Side-chain swaps in an antibody Fv against the host cell division inhibitor Icd-like protein

The target was the host cell division inhibitor Icd-like protein, or possibly one domain of it: MEWQHEVYRSVYVCGGVKIGAIYPPWHGTTQWRWRVWIASSTHPQNGRSESKEHAMRQVEGRFNAFLMTARLRPEGGVA

The starting heavy (HC) and light (LC) chains, each numbered sequentially, were: VH: EVQLVESGGGLVQPGGSLRLSCAASGFTFSSYYMSWVRQAPGKGPEWVANIWPDGGTTHYVDSVKGRFTISRDNAKNSLYLQMNSLRAEDTAVYYCARKGDDDDHLGYWGQGTLVTVSS VL: DIQMTQSPSSLSASVGDRVTVTCRASEFIDDFLNWYQQKPGKAPKVLIYAADKLQSGVPSRFSGSGSGTDFTLTISSLQPEDFATYYCQQNPGNIFTFGQGTKLEIK

Predicted starting complex, target first:
Amino acid sequence: MEWQHEVYRSVYVCGGVKIGAIYPPWHGTTQWRWRVWIASSTHPQNGRSESKEHAMRQVEGRFNAFLMTARLRPEGGVA
Amino acid sequence: EVQLVESGGGLVQPGGSLRLSCAASGFTFSSYYMSWVRQAPGKGPEWVANIWPDGGTTHYVDSVKGRFTISRDNAKNSLYLQMNSLRAEDTAVYYCARKGDDDDHLGYWGQGTLVTVSS
Amino acid sequence: DIQMTQSPSSLSASVGDRVTVTCRASEFIDDFLNWYQQKPGKAPKVLIYAADKLQSGVPSRFSGSGSGTDFTLTISSLQPEDFATYYCQQNPGNIFTFGQGTKLEIK
């Protein structure tokens, strides 16, 4: 898993699949934005964070929770 | 089916207080962030506040910060909005809303409850 | 603050017409844009999410397009039940901002 930096966002990628993204604060704001593309979430699939690091943890945490539910490991673990 | 039912609206004088409630059913309420959205007569909707499932993470539109408090009781499947120091511009229909099934748009809305702030 | 500006404020059209409503964001919002329909006395109802994705149960005559700052809602063949007010709304970070609305009158 790795973060790939685009012009207007950074994308969390696993094996070529986009998992989520973070966005720098917009003009006139101080909060980062984050989103995940994990289907079937009953929790927010996007939100606000006070820092880049907190936004990254939101994306990573939701992916790790998905892996735990699917009985998968971050580096190609087996269920 | 998802159902959201607001209550507690009414007529109140400027400077007064009012507490709105939203009864939720048909979904696991404790797993969802919830929103209040209001709509003044003849105007578009205005988002008011969000509260995350843990009850401790909240966000407010600037015009209500320090006056309104969003809260939830997950055991009672209920969302609340405590409104203090009410002003004429707070007059609106207040809606309780939840995200849609496929994305974070506001996919489910209650019927609304009218709050009128008038001297 | 991000402002959402809709155009036109109102329009009249006939049954069967192709109708276009636009929405402009004051800053880049990627595809974090939703469209809602509201009829008098009712809560808004989502039509389109993520700029171009059709909500389940919404007729296929509704479509959305755009990204970044400029967005369009299109009704390909206007029906009598489409008489309503239409709102665009941005929601990145779940801080929702609505446009002022476009009132569609059928005539």

Every structure here was predicted, and every outcome was computed from those models rather than measured.

The first step paired HC Y33F with HC D101E, and the predicted effect was positive. In CDR-H1, HC F33 lay against target P44 just as the tyrosine had, so that contact did not need the hydroxyl. In CDR-H3, HC E101 grazed target A39, where the aspartate had made no steady contact. Elsewhere, HC S31 met target T42, and LC F28 gained contacts with target Y23 and W26. Neither swap could be credited alone, and both entered the reference, the best design so far.

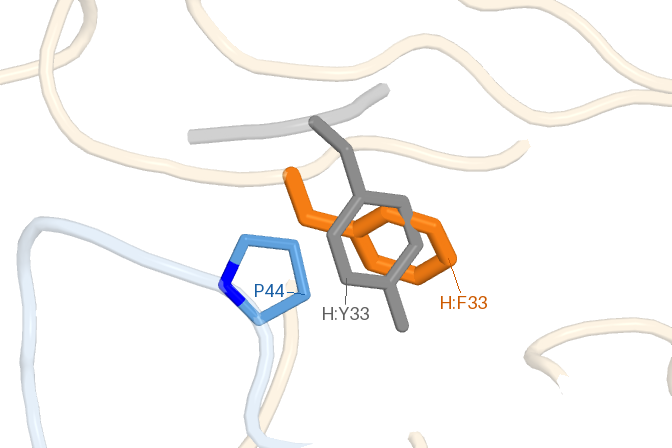
HC Y33F beside target P44, with the old side chain gray, the new one orange and target residues blue, as in all the close-ups. Each close-up shows one of several predicted models, with close polar atoms joined by dashes; the text counts only contacts that most of the models share.

Next came HC H105N, which the calculation strongly disfavored. This CDR-H3 histidine had no steady contact with the target, yet with asparagine the complex could not be modelled with confidence. The contacts did not explain this, though the ring may have supported the loop's shape.

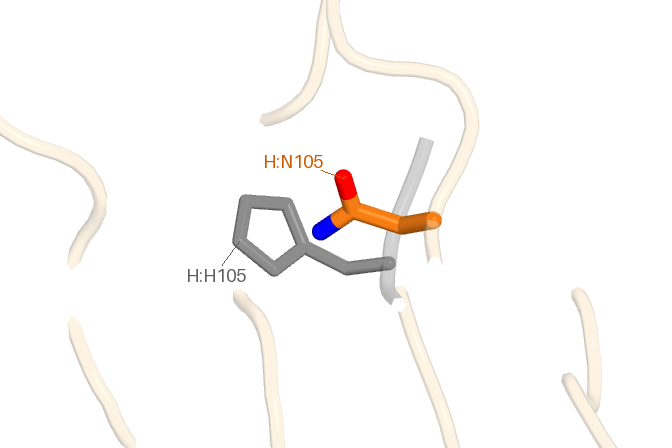
HC H105N, with no target residue near enough to be drawn.

HC Y32R, in CDR-H1, scored far below the reference. The tyrosine had rested against target S41, and the arginine variant had no reliable binding geometry. A flexible cation may have been a poor substitute for a flat ring, particularly against a target rich in arginine.

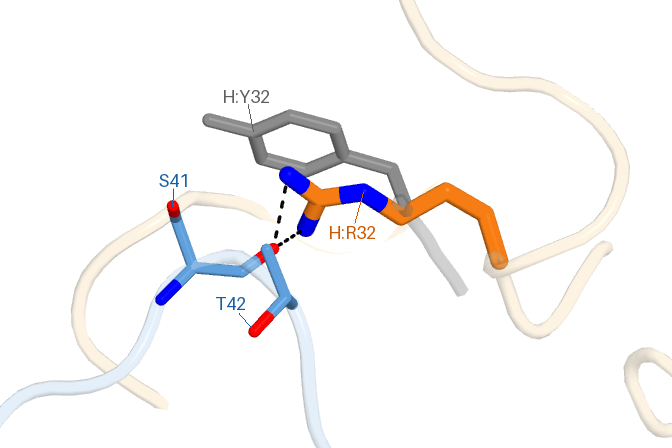
HC Y32R with target S41 and T42.

HC D104E was predicted to be severely damaging. The CDR-H3 aspartate had touched target P44 and Q45 and hydrogen-bonded to the backbone of Q45 and N46, as well as to the N46 side chain. Glutamate kept the charge, but no trustworthy pose emerged. One extra methylene probably carried the carboxylate beyond those closely spaced partners.

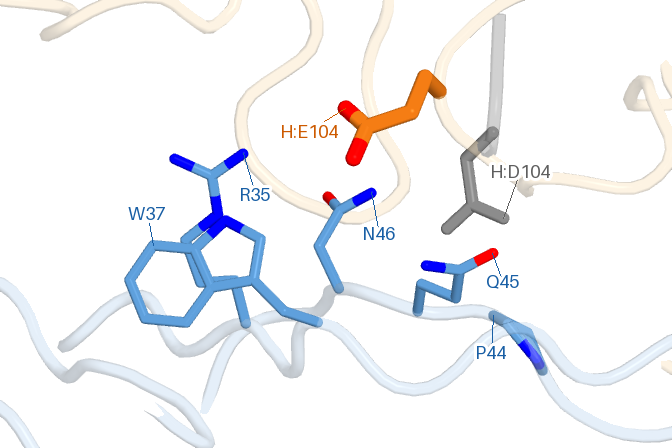
HC D104E laid onto the earlier design's pose, with target R35, W37, P44, Q45 and N46.

At the same position, HC D104Q scored below the reference. Glutamine still touched target P44 and bonded to the backbone of Q45 and N46, but the bond to the N46 side chain disappeared, as did one from LC N94 to that residue. Both longer replacements had fared worse, suggesting that aspartate's short reach mattered. It stayed in place.

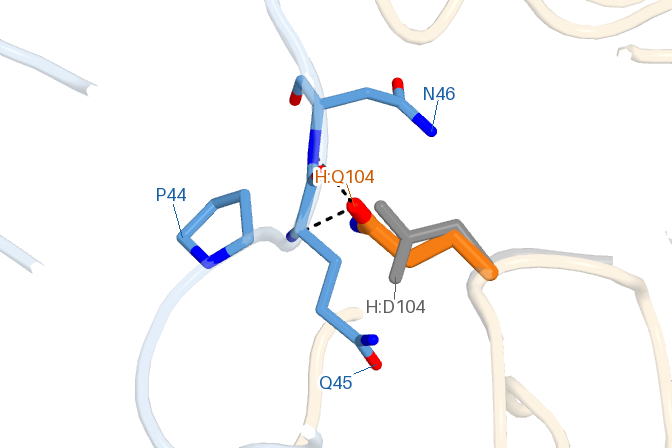
HC D104Q with target P44, Q45 and N46.

The following step, LC P92I in CDR-L3, was predicted to be highly advantageous. Proline had touched only target W26, whereas isoleucine reached Y23 and R33 as well. A larger aliphatic group plausibly filled the space among two aromatic rings and an arginine, burying more nonpolar surface. This swap joined the reference.

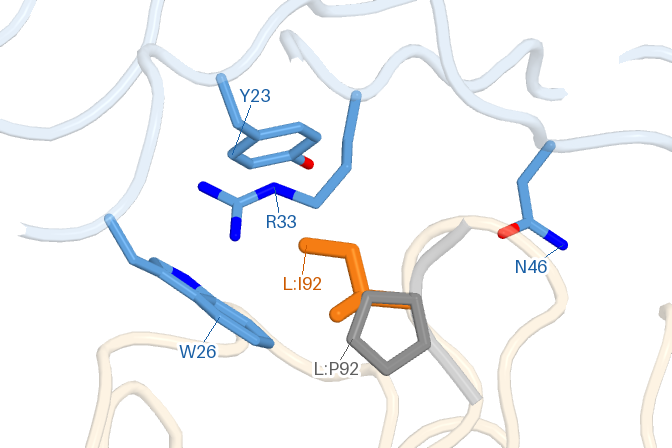
LC P92I with target Y23, W26, R33 and N46.

HC H59E, in CDR-H2, was favored by the calculation. The histidine had made no lasting contact, while glutamate formed a salt bridge with target R48, the likely source of the gain. HC F33, P53 and K99 also picked up contacts along target S41 to H43, although HC D104 lost its packing on target Q45 and LC N94 lost hydrogen bonds to target N46. The glutamate was carried forward.

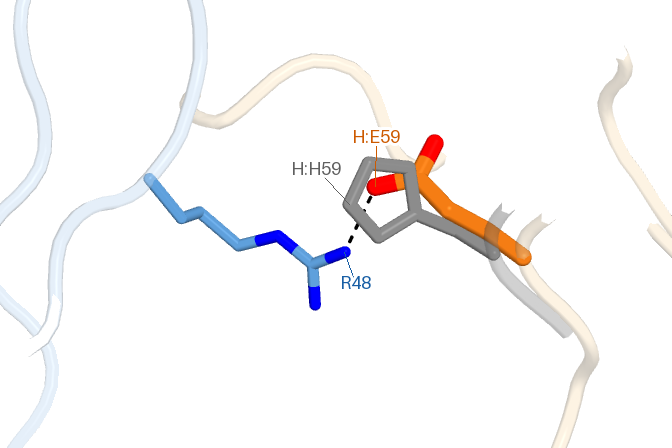
HC H59E with target R48.

HC F33H and LC D30E were tried together, and their predicted effect was strongly negative. HC F33 had covered target P44 and shared a backbone hydrogen bond with T42. LC D30, in CDR-L1, had formed salt bridges with target R9 and R35 and a hydrogen bond with Y23. The variant could not be placed confidently. A more polar ring against the proline, a longer acid between the arginines, or both could have been responsible.

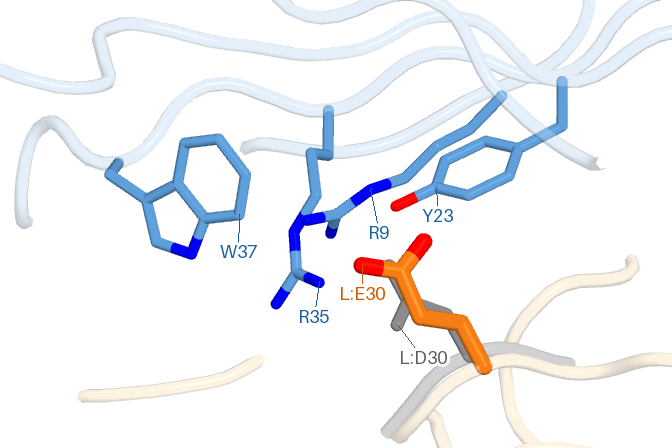
LC D30E laid onto the earlier design's pose, with target R9, Y23, R35 and W37.

The calculation disfavored HC W52S, in CDR-H2. Tryptophan had offered its broad face to target P44, and serine made no steady contact. Nearby contacts with target T42 and H43 were rearranged, and several were lost. Aromatic rings pack well against proline, and a small polar group apparently could not do the same job.

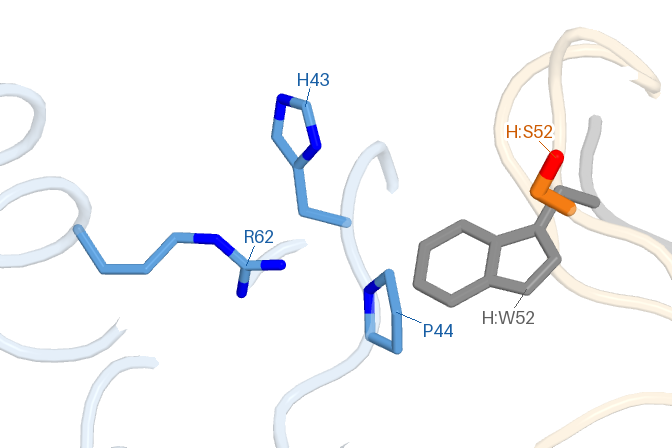
HC W52S with target H43, P44 and R62.

LC F28I, in CDR-L1, was predicted to be damaging. Phenylalanine had contacted target Y8 and Y23, with its backbone hydrogen-bonded to W26. Isoleucine kept only Y8, and new contacts between CDR-H3 and target Q45 did not compensate. Hydrophobicity alone seemed insufficient where a ring had spanned two tyrosines.

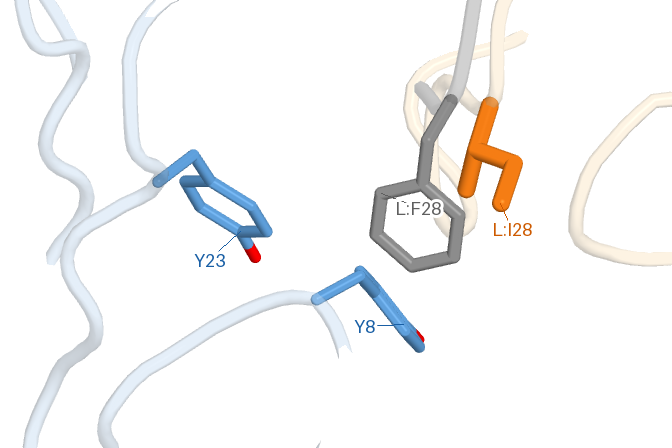
LC F28I with target Y8 and Y23.

The CDR-L3 pair LC I92L and LC I95L was predicted to be tolerated, scoring about level with the reference. LC L92 kept the contacts with target Y23, W26 and R33 and added a backbone hydrogen bond to R33, while LC L95 still lay against target R48. These sites appeared to accept either branching pattern. With no clear gain, both isoleucines stayed.

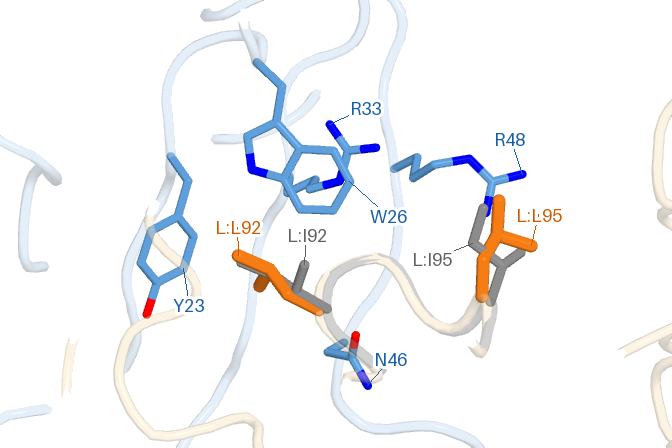
LC I92L and LC I95L with target Y23, W26, R33, N46 and R48.

For LC F32W, in CDR-L1, the predicted effect was sharply negative. Tryptophan touched the same target residues as phenylalanine, Y23, R35 and N46, so its own contacts did not explain the drop. However, LC I92 lost target Y23 and HC K99 lost target T42, even as LC N94 regained hydrogen bonds to target N46. The bigger ring may have disturbed the surrounding packing.

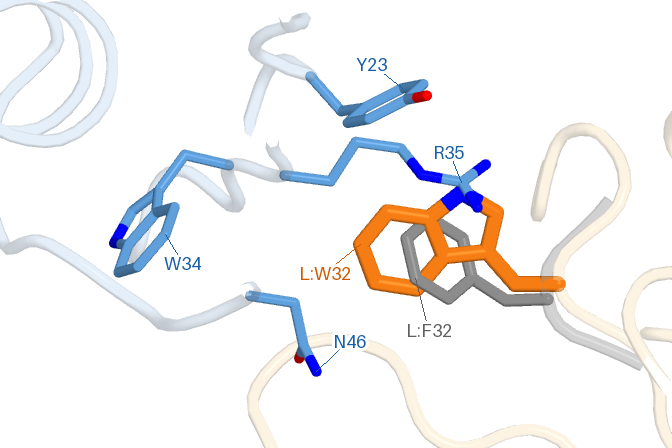
LC F32W with target Y23, W34, R35 and N46.

LC F28M combined with LC F32E scored far below the reference. Methionine, like isoleucine before it, retained only target Y8. Glutamate gained a salt bridge with target R35 but gave up Y23 and N46, and LC I92 came away from target W26. The blame could not be divided, but the new charge pair evidently did not make up for losing two aromatic rings.

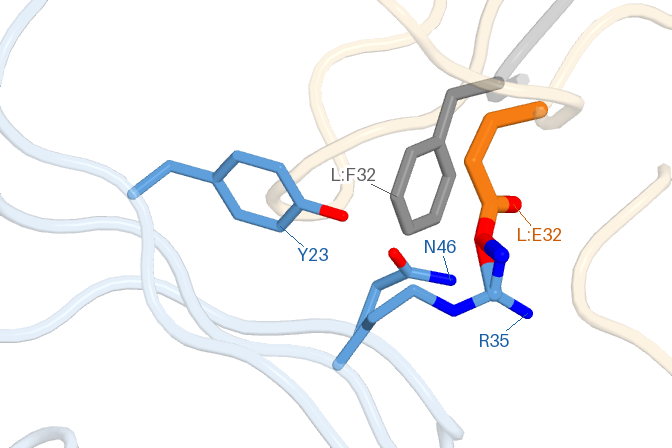
LC F32E with target Y23, R35 and N46.

LC I95V was predicted to be tolerated, with essentially no change. The shorter valine only brushed target R48, where isoleucine had packed against it, and the backbone hydrogen bond from LC G93 to that arginine was lost. These contacts seemed to contribute little, and the reference kept isoleucine.

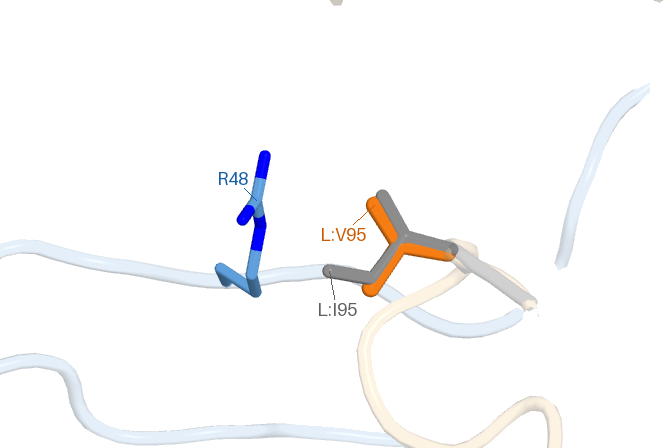
LC I95V with target R48.

HC K99Y with HC E101N, both in CDR-H3, was heavily disfavored by the calculation. The lysine had run along target S41 to P44 and hydrogen-bonded to the S40 backbone, while the glutamate had only skimmed target S40 and S41. No dependable pose was found for the variant. Replacing the slender, well-connected lysine with a rigid ring was the likelier cause, although neither swap was tested alone.

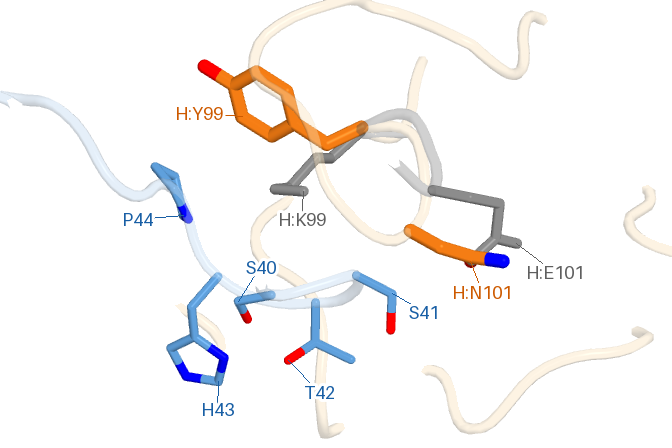
HC K99Y and HC E101N laid onto the earlier design's pose, with target S40, S41, T42, H43 and P44.

LC D30W was predicted to be very damaging. Tryptophan lay against target Y23 and R33, but the salt bridges to R9 and R35 and the hydrogen bond to Y23 were gone. The whole pose shifted, and CDR-H1 traded contacts with target T42 for bonds to S41. The small acid had probably helped fix the Fv in position.

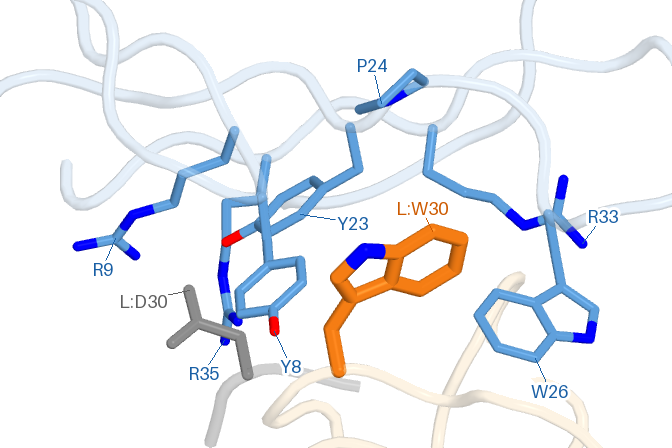
LC D30W with target Y8, R9, Y23, P24, W26, R33 and R35.

HC P53G together with LC D30F scored far below the reference. In CDR-H2, glycine gave up the proline's contact with target H43. LC F30 touched target Y8 and Y23 but formed no salt bridges, and LC F28 lost both of those tyrosines, as though displaced by its new neighbor. The result echoed LC D30W, though the glycine may also have contributed.

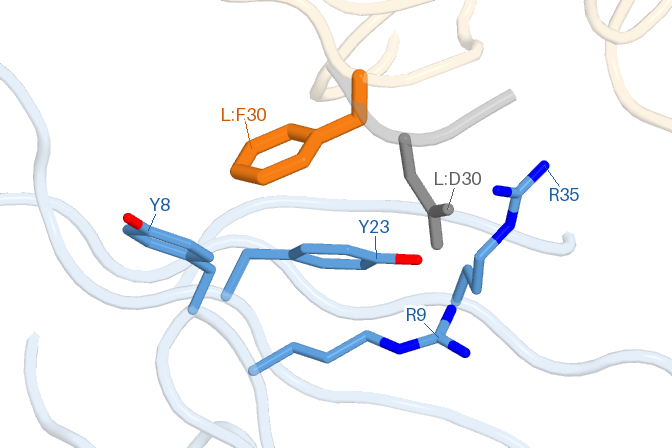
LC D30F with target Y8, R9, Y23 and R35.

The best design overall carried HC Y33F, HC H59E, HC D101E and LC P92I. It scored far above the start, and its interface was predicted with confidence. Its sequence was: VH: EVQLVESGGGLVQPGGSLRLSCAASGFTFSSYFMSWVRQAPGKGPEWVANIWPDGGTTEYVDSVKGRFTISRDNAKNSLYLQMNSLRAEDTAVYYCARKGEDDDHLGYWGQGTLVTVSS VL: DIQMTQSPSSLSASVGDRVTVTCRASEFIDDFLNWYQQKPGKAPKVLIYAADKLQSGVPSRFSGSGSGTDFTLTISSLQPEDFATYYCQQNIGNIFTFGQGTKLEIK

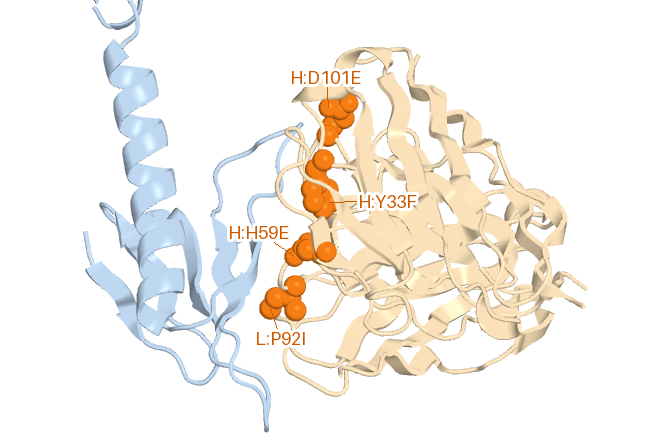
The final complex, with the target pale blue, the binder pale orange and side chains that differ from the start as orange spheres.

Taken together, the predictions favored a binder that met the target's arginines with well-placed acids: aspartate at LC 30 for R9 and R35, and glutamate at HC 59 for R48. Around target Y8, Y23 and W26, they favored nonpolar packing, with phenylalanines at LC 28 and LC 32 and isoleucine or leucine at LC 92. LC 95 was more forgiving and accepted any of the three branched aliphatic residues tried.

Along target S40 to N46, the calculation preferred aromatic rings at HC 32, HC 33 and HC 52 and a short aspartate at HC 104 to bond with the target backbone and N46. Less directly, it supported keeping lysine at HC 99. It argued against lengthening HC D104, trading the LC D30 salt bridges for bulk, enlarging LC F32 or removing the interface's aromatic rings. It also favored leaving HC H105 alone, even though that residue had no steady contact with the target.